# Reading a nanobody interface, change by change

The target is 5-carboxymethyl-2-hydroxymuconate isomerase from Bacteroidota: MPHITLECSNNIEADFKAIFQTLADELVATGHIPRLGVKCRAVPSSDHFIIDGNPDYKMVNLLIRLREGRSLEVRKELSEIGMKVLQKYFEKEINAKEIILSTEIKELIVGLDLTKNAVR

The starting binder is a nanobody, numbered sequentially along its chain: QVQLVESGGGLVQAGGSLRLSCAASGRTDETFGMAWFRRAPGKEREFVAAIDFDSGRLYYTDSVKGRFTISRDHAKNTVSLQMNSLRPEDTAVYYCAASGSEELNDEKFDSWGQGTRVTVSA

Here is the predicted structure of the unmutated complex.
């Protein structure tokens, strides 16, 4: 664990590999996220509606699903790191006033998540 | 794997304290947790304490709760065991262990140190 998901509008153009590398490096550097468990993906929406439906508006939501047990303070730190990284990579869209960025931490209940990590 | 080196063992009087350290090197970012085990002469190795890197949870065997504290220094790649109120029955070789398994419900530890001797005199 964790699962790291970028849910985004289908009008997002981004270097997702670069975003994921930066997220993984910064989250792992906290000591609260094991690198071997990092799993990242991007999920574009088929359709979206933002505020009034203006087609130039964009959204990116970072969802970090991780095992329970970390304090609220640690989960806040991870969420803030996520927001900082999104702001770095979407600075142009922020300056154009065309994007909503959000982050979200969800805890997985101990014993209800099973993972066979056979990558290495 | 990860290479583990324990230090801080020695001779101490009952009621005293020791701090063990475990230095990790190699693929240290591929570890899901670390633990301390101990082996008294003529006995099987037993679990002492663990820290789960994937949740931050700490685990202790009942006989050491309230006396021993496991902690991690991520920047130095070390895990420590602060041992207070030591008793003669705490005499053992203490081993550091690490798990590369994301399935943390298993007590499988695949990397082990050489051990450090702790002797508690009456």
């Amino acid at each position: 664990m964790p699962h790291i998901t970028l849910e985004c509008s289908n009008n997002i153009e981004a270097d997702f590999k670069a975003i994921f590398q930066t997220l993984a490096d910064e989250l792992v550097a906290t000591g609260h996220i094991p690198r071997l468990g990092v799993k990242c993906r991007a999920v574009p929406s088929s359709d979206h509606f933002i505020i009034d439906g203006n087609p130039d508006y964009k959204m990116v939501n970072l969802l970090i699903r991780l095992r329970e047990g970390r304090s609220l303070e640690v989960r806040k730190e991870l969420s803030e790191i996520g927001m900082k990284v999104l702001q770095k990579y979407f600075e142009k869209e922020i300056n154009a006033k065309e994007i909503i960025l959000s982050t979200e931490i969800k805890e997985l209940i101990v014993g209800l998540d099973l993972t066979k990590n056979a990558v290495r | 794997q990860v290479q583990l080196v324990e230090s801080g063992g020695g001779l101490v009087q009952a009621g005293g304290s020791l701090r063990l350290s475990c230095a990790a090197s190699g693929r240290t970012d591929e570890t899901f947790g670390m633990a301390w085990f101990r082996r008294a002469p003529g006995k099987e190795r037993e679990f002492v304490a663990a820290i789960d890197f994937d949740s931050g949870r700490l685990y202790y065997t009942d006989s050491v709760k309230g006396r021993f504290t496991i902690s991690r220094d991520h920047a130095k790649n070390t895990v420590s065991l602060q041992m207070n109120s030591l008793r003669p029955e705490d005499t053992a070789v203490y081993y550091c262990a690490a798990s590369g398994s994301e399935e943390l419900n298993d007590e499988k530890f695949d990397s082990w140190g050489q051990g450090t001797r702790v002797t508690v005199s009456a």

All structures and effects on binding described here are computed predictions, not laboratory measurements.

## The binder's loops and the target's basic residues

Does changing arginine 27 to threonine and glutamate 103 to aspartate make this nanobody a better binder? No, it is predicted to be a worse one. Binder Arg27 sits near the like charge of target Arg120, and binder Glu103 only grazes target Thr115 and Lys116. Removing a repulsion sounds helpful, yet the variant cannot be placed reliably on the target. The old contacts do not explain why.

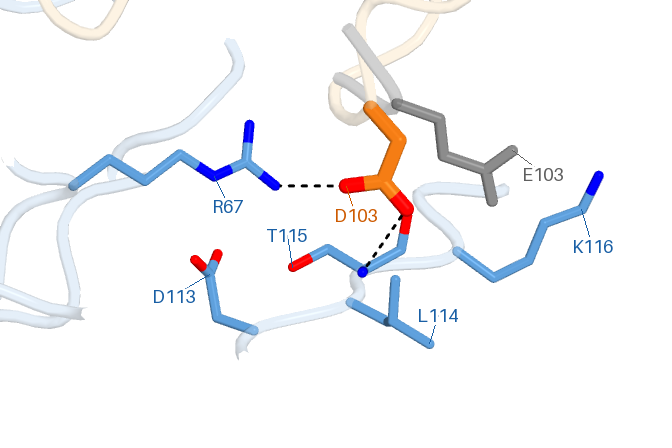
Binder glutamate 103 to aspartate, with the old side chain in gray, the new one in orange, and target residues including Thr115 and Lys116 in blue. In every panel, a dashed line is a polar contact in that particular model; some don't hold up in repeat predictions, and the text doesn't count them.

Is binding better after changing arginine 57 to glycine and glutamate 103 to tyrosine? No, it is modelled as worse. Binder Arg57 brushes target Glu68, Gly69 and Val110, and Glu103 is similarly peripheral, but the variant has no dependable binding position. Glycine may loosen CDR2, or tyrosine may fit poorly; this trial cannot separate the two.

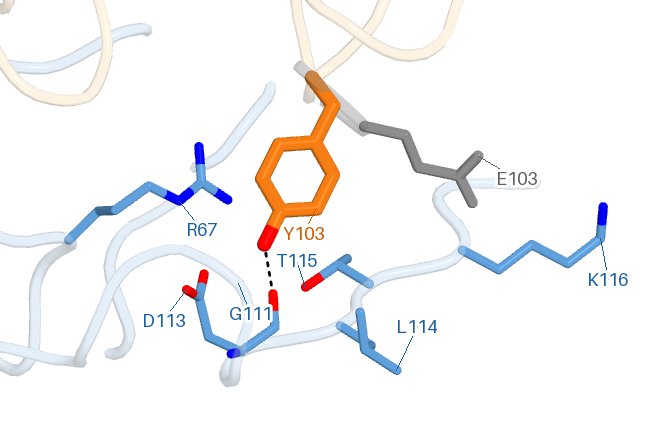
Binder glutamate 103 to tyrosine, near target Arg67, Thr115 and Lys116.

What would you expect from changing aspartate 54 to lysine and leucine 104 to tyrosine? Weaker binding, according to the prediction. Binder Asp54 rests against target Met1 and Pro34 and forms salt bridges with target Arg67 and Arg70, while binder Leu104 hardly reaches Arg67. The variant's placement is uncertain. A likely cause is that lysine brings a positive charge to a site already flanked by arginines.

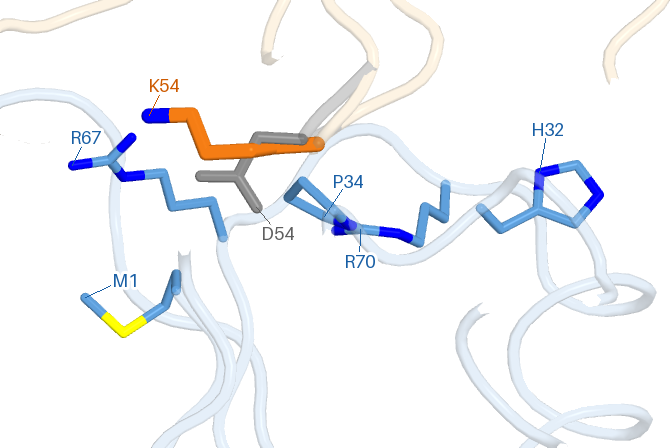
Binder aspartate 54 to lysine, laid onto the earlier design's pose beside target Met1, Pro34, Arg67 and Arg70.

How does changing glutamate 30 to tryptophan and aspartate 54 to tryptophan alter the interaction? The predicted interaction is diminished. Binder Glu30 lies against target Leu36 and pairs with target Arg120, so both changes remove an acid that serves a target arginine. No convincing complex emerges, plausibly because bulky neutral rings cannot replace those salt bridges.

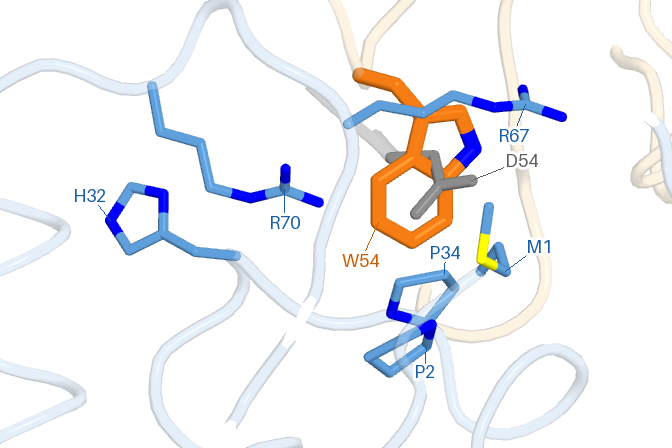
Binder aspartate 54 to tryptophan, among target Met1, Pro34, Arg67 and Arg70.

What is the outcome of changing threonine 31 to leucine and glutamate 102 to histidine? A reduction in predicted binding. Binder Thr31 merely skims target Pro34. Binder Glu102, however, forms a salt bridge with target Lys39 and hydrogen bonds with target Asn117 and the Met1 backbone. Losing that carboxylate is the likelier reason the variant finds no clear position. The starting sequence remains the best design so far.

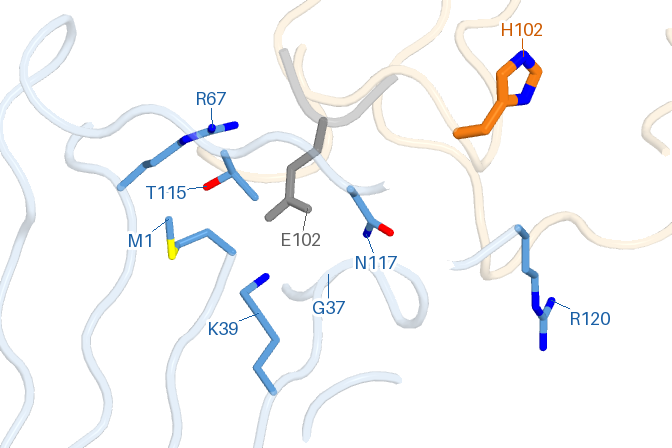
Binder glutamate 102 to histidine, laid onto the earlier design's pose near target Met1, Lys39 and Asn117.

## Along CDR3 and CDR2

Does changing glycine 100 to phenylalanine and lysine 108 to glutamate make a better binder? Yes, the prediction says it does. Binder Gly100 has no lasting contact, whereas Phe100 just reaches target Leu36, and binder Asp29 now settles against target Val28. Position 108 makes no steady contact in either form. The ring may add a little hydrophobic cover or steady CDR3, though its effect is not isolated. Both changes are carried forward.

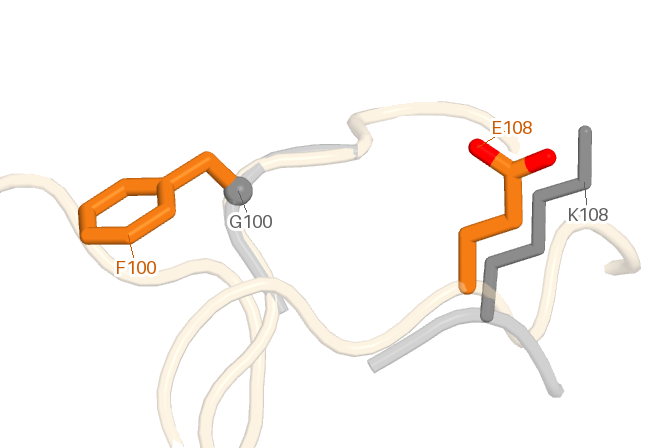
Binder glycine 100 to phenylalanine and lysine 108 to glutamate, with no target residue close enough to draw.

Is binding better after changing serine 55 to glycine and glutamate 102 to aspartate, or not? Better, by prediction. Binder Gly55 keeps serine's backbone hydrogen bond with target Arg70. The shorter Asp102 trades a salt bridge with target Lys39 for one with Arg67 and loses its bond to Asn117.

Binder Arg57 gains a hydrogen bond to the target's Glu68 backbone, while binder Asp54 and Glu103 lose theirs to target Arg70 and Thr115, respectively. Glycine may let CDR2 turn more comfortably, but either change could be responsible. Both are kept.

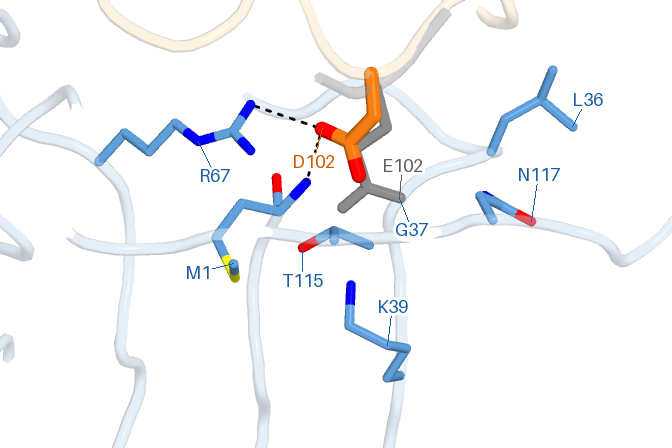
Binder glutamate 102 to aspartate, among target Met1, Lys39, Arg67 and Asn117.

What would you expect changing glycine 55 to glutamate and arginine 57 to asparagine to do? It is predicted to weaken binding greatly. In the best design so far, Gly55 bonds to the target's Arg70 backbone, while Arg57 bonds to the target's Glu68 backbone and leans on Val110. The variant has no trustworthy placement. Asparagine may be too short to stand in for arginine, and a new acid may be unwelcome near target Glu68.

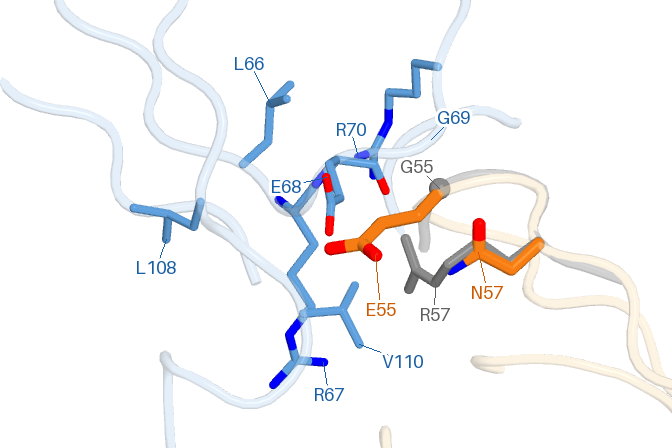
Binder glycine 55 to glutamate and arginine 57 to asparagine, laid onto the earlier design's pose near target Glu68, Arg70 and Val110.

How does changing aspartate 54 to tyrosine and glutamate 103 to methionine affect the interaction? The modelled interaction is sharply diminished. Binder Glu103 has no steady partner at this stage, so suspicion falls on Asp54, which holds target Arg67, Arg70 and the Met1 backbone. As in the trials with lysine and tryptophan there, the acid is gone and the complex is poorly defined.

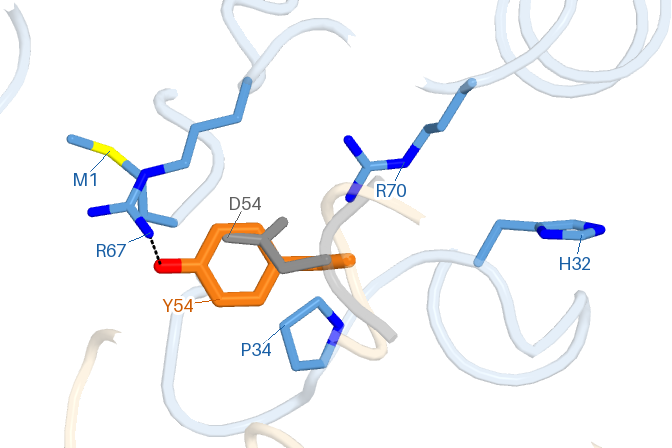
Binder aspartate 54 to tyrosine, beside target Met1, Pro34, Arg67 and Arg70.

What comes of changing glutamate 103 to aspartate and glutamate 108 back to lysine? An improvement in predicted binding. Binder Asp103 now grazes target Thr115, and position 108 still has no steady partner. Elsewhere, binder Phe100 sits more firmly on target Leu36, binder Arg72 meets target Gly31, and binder Asp102 gains a hydrogen bond to target Asn117, suggesting an indirect effect. Asp103 also appears in the unfavorable first trial, so its value may depend on its company. Both changes go forward.

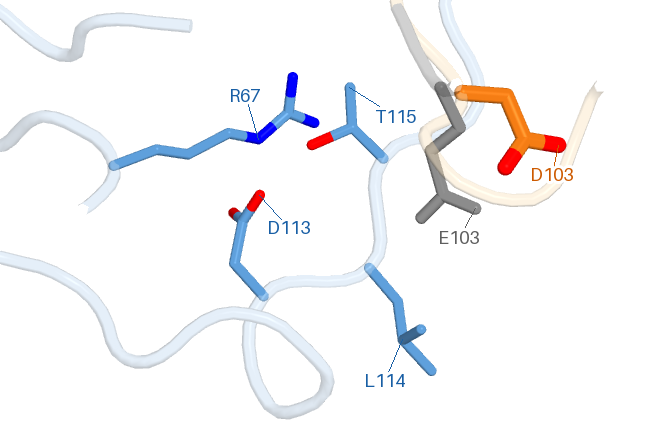
Binder glutamate 103 to aspartate, near target Arg67, Asp113, Leu114 and Thr115.

Does changing aspartate 102 back to glutamate and aspartate 106 to glutamate make a better binder? Yes, it is predicted to. The longer Glu102 regains the salt bridge with target Lys39 in place of the one with Arg67, keeping its hydrogen bonds to target Met1, Arg67 and Asn117. Binder position 106 has no lasting contact either way, and binder Arg72 and His74 lose some packing. Reaching Lys39 plausibly helps, although Glu106 may contribute. Both changes stay.

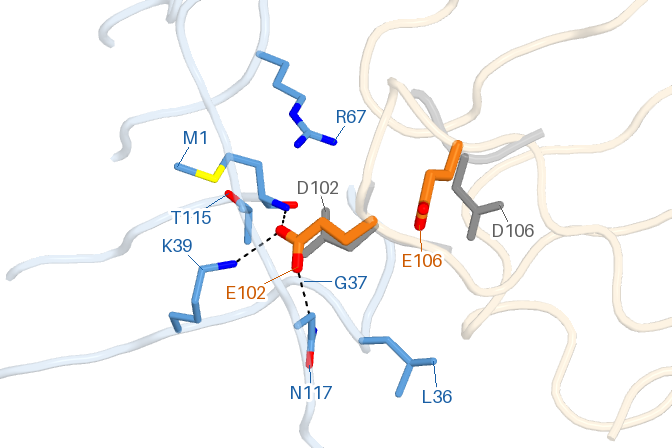
Binder aspartate 102 to glutamate and aspartate 106 to glutamate, with target Met1, Lys39, Arg67 and Asn117.

## CDR1 and the patch around target Leu36

Is binding better after changing glutamate 30 to aspartate and phenylalanine 32 to tryptophan? No, it is computed to be far worse. Binder Asp30 still touches target Leu36 but loses the salt bridge with Arg120. Binder Trp32 covers target Pro34, Leu36 and Gly37 as phenylalanine does, yet nearby Asp29 loses its packing against target Val28 and Arg35 and its backbone bond with Arg35. The shorter acid, the larger ring or both may displace CDR1.

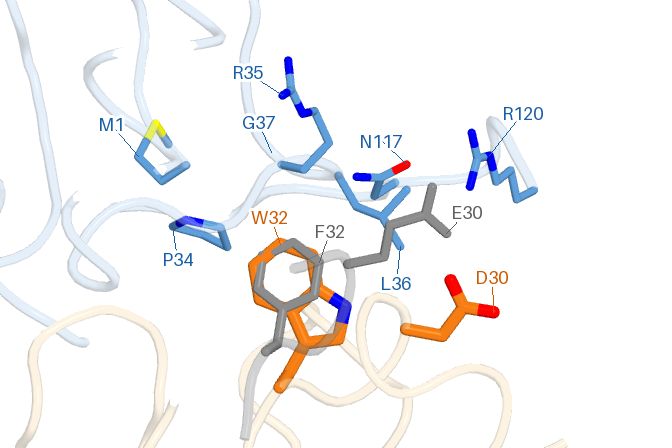
Binder phenylalanine 32 to tryptophan and glutamate 30 to aspartate, beside target Pro34, Arg35, Leu36 and Arg120.

What would you expect from changing glutamate 30 to aspartate and glycine 55 back to serine? Much weaker predicted binding. Both new residues keep their predecessors' contacts, including the salt bridge with target Arg120, and binder Asp54 regains a hydrogen bond to target Arg70. However, binder Asp29 leaves target Val28, and binder Arg57 and His74 lose their bonds to the target backbone at Glu68 and Ala29. Small shifts may add up, though they only partly explain so large a drop.

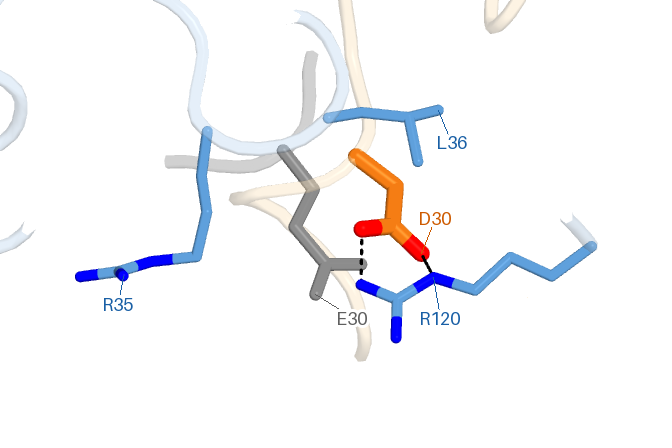
Binder glutamate 30 to aspartate, with target Arg35, Leu36 and Arg120.

How does changing arginine 27 to tyrosine and phenylalanine 100 to tyrosine alter the interaction? It is greatly diminished in the prediction, with no reliable arrangement of the two proteins. Binder Phe100 rests on target Leu36, where an added hydroxyl may be awkward. Once again, removing binder Arg27 from beside target Arg120 accompanies a loss, so that arginine may have a role its contacts do not reveal.

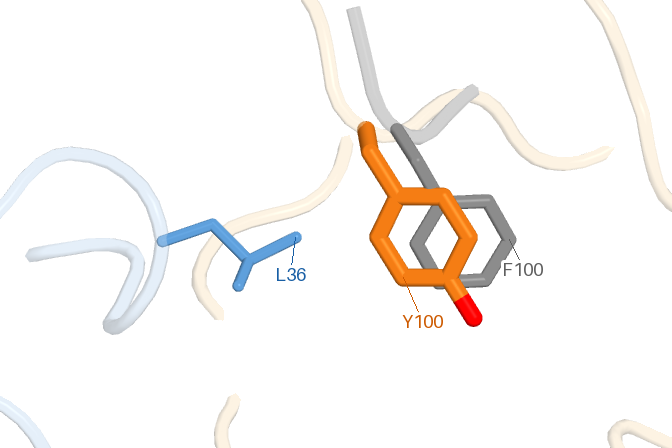
Binder phenylalanine 100 to tyrosine, laid onto the earlier design's pose beside target Leu36.

What is the outcome of changing phenylalanine 32 to tyrosine and glutamate 102 to aspartate? A large reduction in predicted binding. Binder Tyr32 stays on target Pro34 and Leu36 and adds a hydrogen bond to the Gly37 backbone. But binder Asp102 engages only target Arg67, giving up Met1, Lys39, Thr115 and Asn117, and binder Leu104 slips off Arg67. The new hydrogen bond seems a poor exchange for that network.

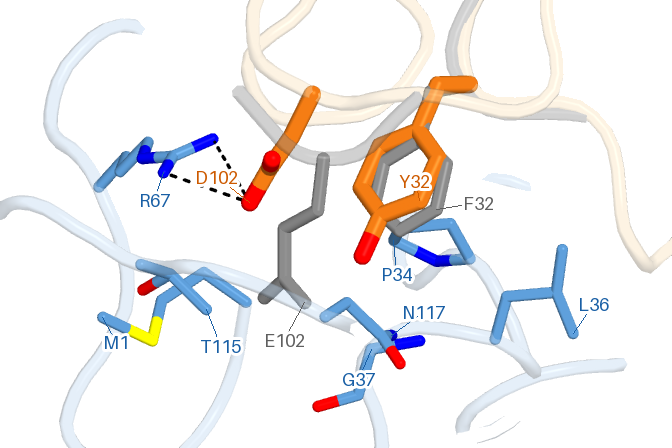
Binder glutamate 102 to aspartate and phenylalanine 32 to tyrosine, among target Met1, Pro34, Gly37 and Arg67.

## CDR3 beside target Arg67 and Thr115

Does changing phenylalanine 53 to methionine and glutamate 102 to aspartate make a better binder? No, a worse one is predicted. Either residue at binder position 53 only brushes the target around His32 and Pro34, while Asp102 is left with just a salt bridge to target Arg67. Aspartate here is part of an earlier gain, so it seems tolerable in some settings but less dependable than glutamate.

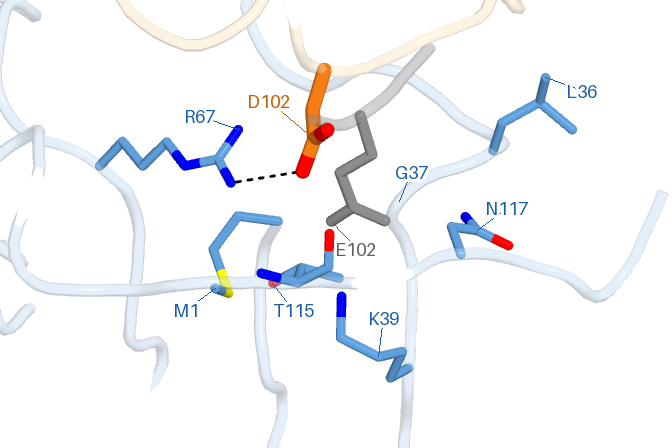
Binder glutamate 102 to aspartate, near target Lys39, Arg67, Thr115 and Asn117.

Is binding better after changing aspartate 103 to glutamate and leucine 104 to asparagine? Not better; it is predicted to be about the same. Where Asp103 grazes target Thr115, Glu103 forms a salt bridge with target Lys116. Binder Asn104 stays against target Arg67 and swaps leucine's contact with Val110 for hydrogen bonds to Asp113. The polar gains may only repay the lost packing and the cost of shedding water. Neither change is kept.

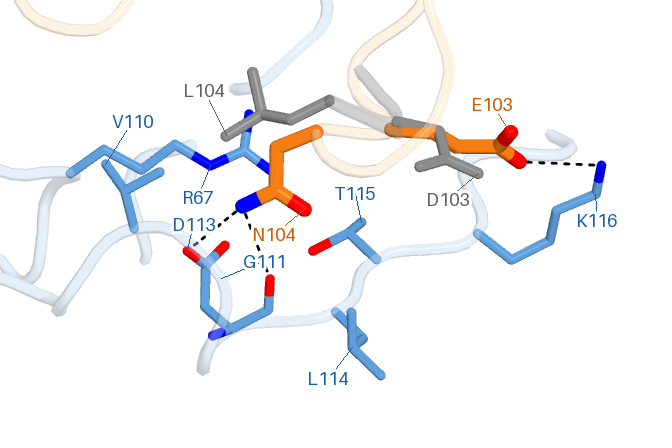
Binder leucine 104 to asparagine and aspartate 103 to glutamate, near target Arg67, Val110, Asp113 and Lys116.

What would you expect changing glutamate 30 to tyrosine and glutamate 102 to asparagine to do? It weakens predicted binding severely. These binder glutamates pair with target Arg120 and Lys39, respectively, and neither replacement carries a charge. The variant cannot be positioned with any certainty, probably because CDR1 and CDR3 lose anchors together.

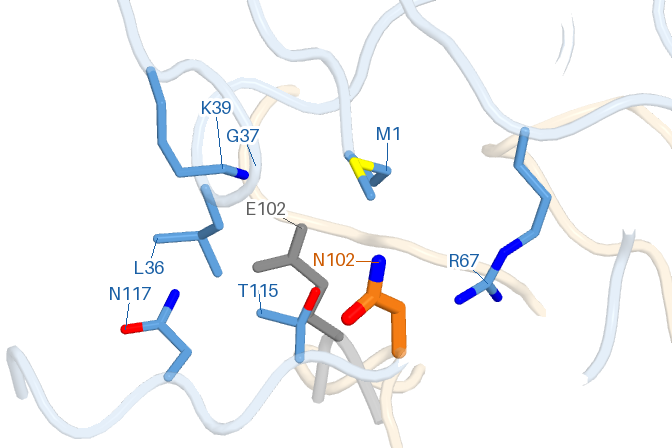
Binder glutamate 102 to asparagine, among target Met1, Lys39, Arg67 and Asn117.

## The whole interface

The best design overall is: QVQLVESGGGLVQAGGSLRLSCAASGRTDETFGMAWFRRAPGKEREFVAAIDFDGGRLYYTDSVKGRFTISRDHAKNTVSLQMNSLRPEDTAVYYCAASFSEDLNEEKFDSWGQGTRVTVSA

It carries serine 55 to glycine, glycine 100 to phenylalanine, glutamate 103 to aspartate and aspartate 106 to glutamate. It is predicted to bind far better than the start, with a confidently modelled interface.

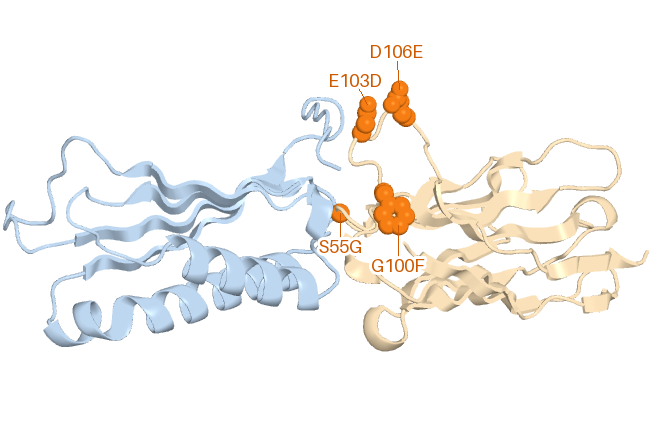
The final complex, with the target pale blue, the binder pale orange, and side chains that differ from the start as orange spheres.

So what does this target want from a binder? Because the changes come in pairs, each preference is an inference. Above all, the predictions favor acids of suitable reach facing the target's basic residues: binder Asp29 at Arg35, Glu30 at Arg120, Asp54 at Arg67 and Arg70, and Glu102 at Lys39, where it also bonds to target Met1 and Asn117.

Around those charges, they favor nonpolar rings, with binder Phe32 on target Pro34, Leu36 and Gly37, and binder Phe100 on Leu36. In CDR2, a small Gly55 and a long Arg57 suit the target backbone from Glu68 to Arg70. Binder positions 103 and 104 allow some variation.

The predictions argue against bulky, neutral or positive replacements for the acids at binder positions 30, 54 and 102, against shortening Glu30 or, in most settings, Glu102, and against enlarging the rings at 32 and 100. Nor do they reward the variants that remove Arg27, despite its like-charged neighbor on the target.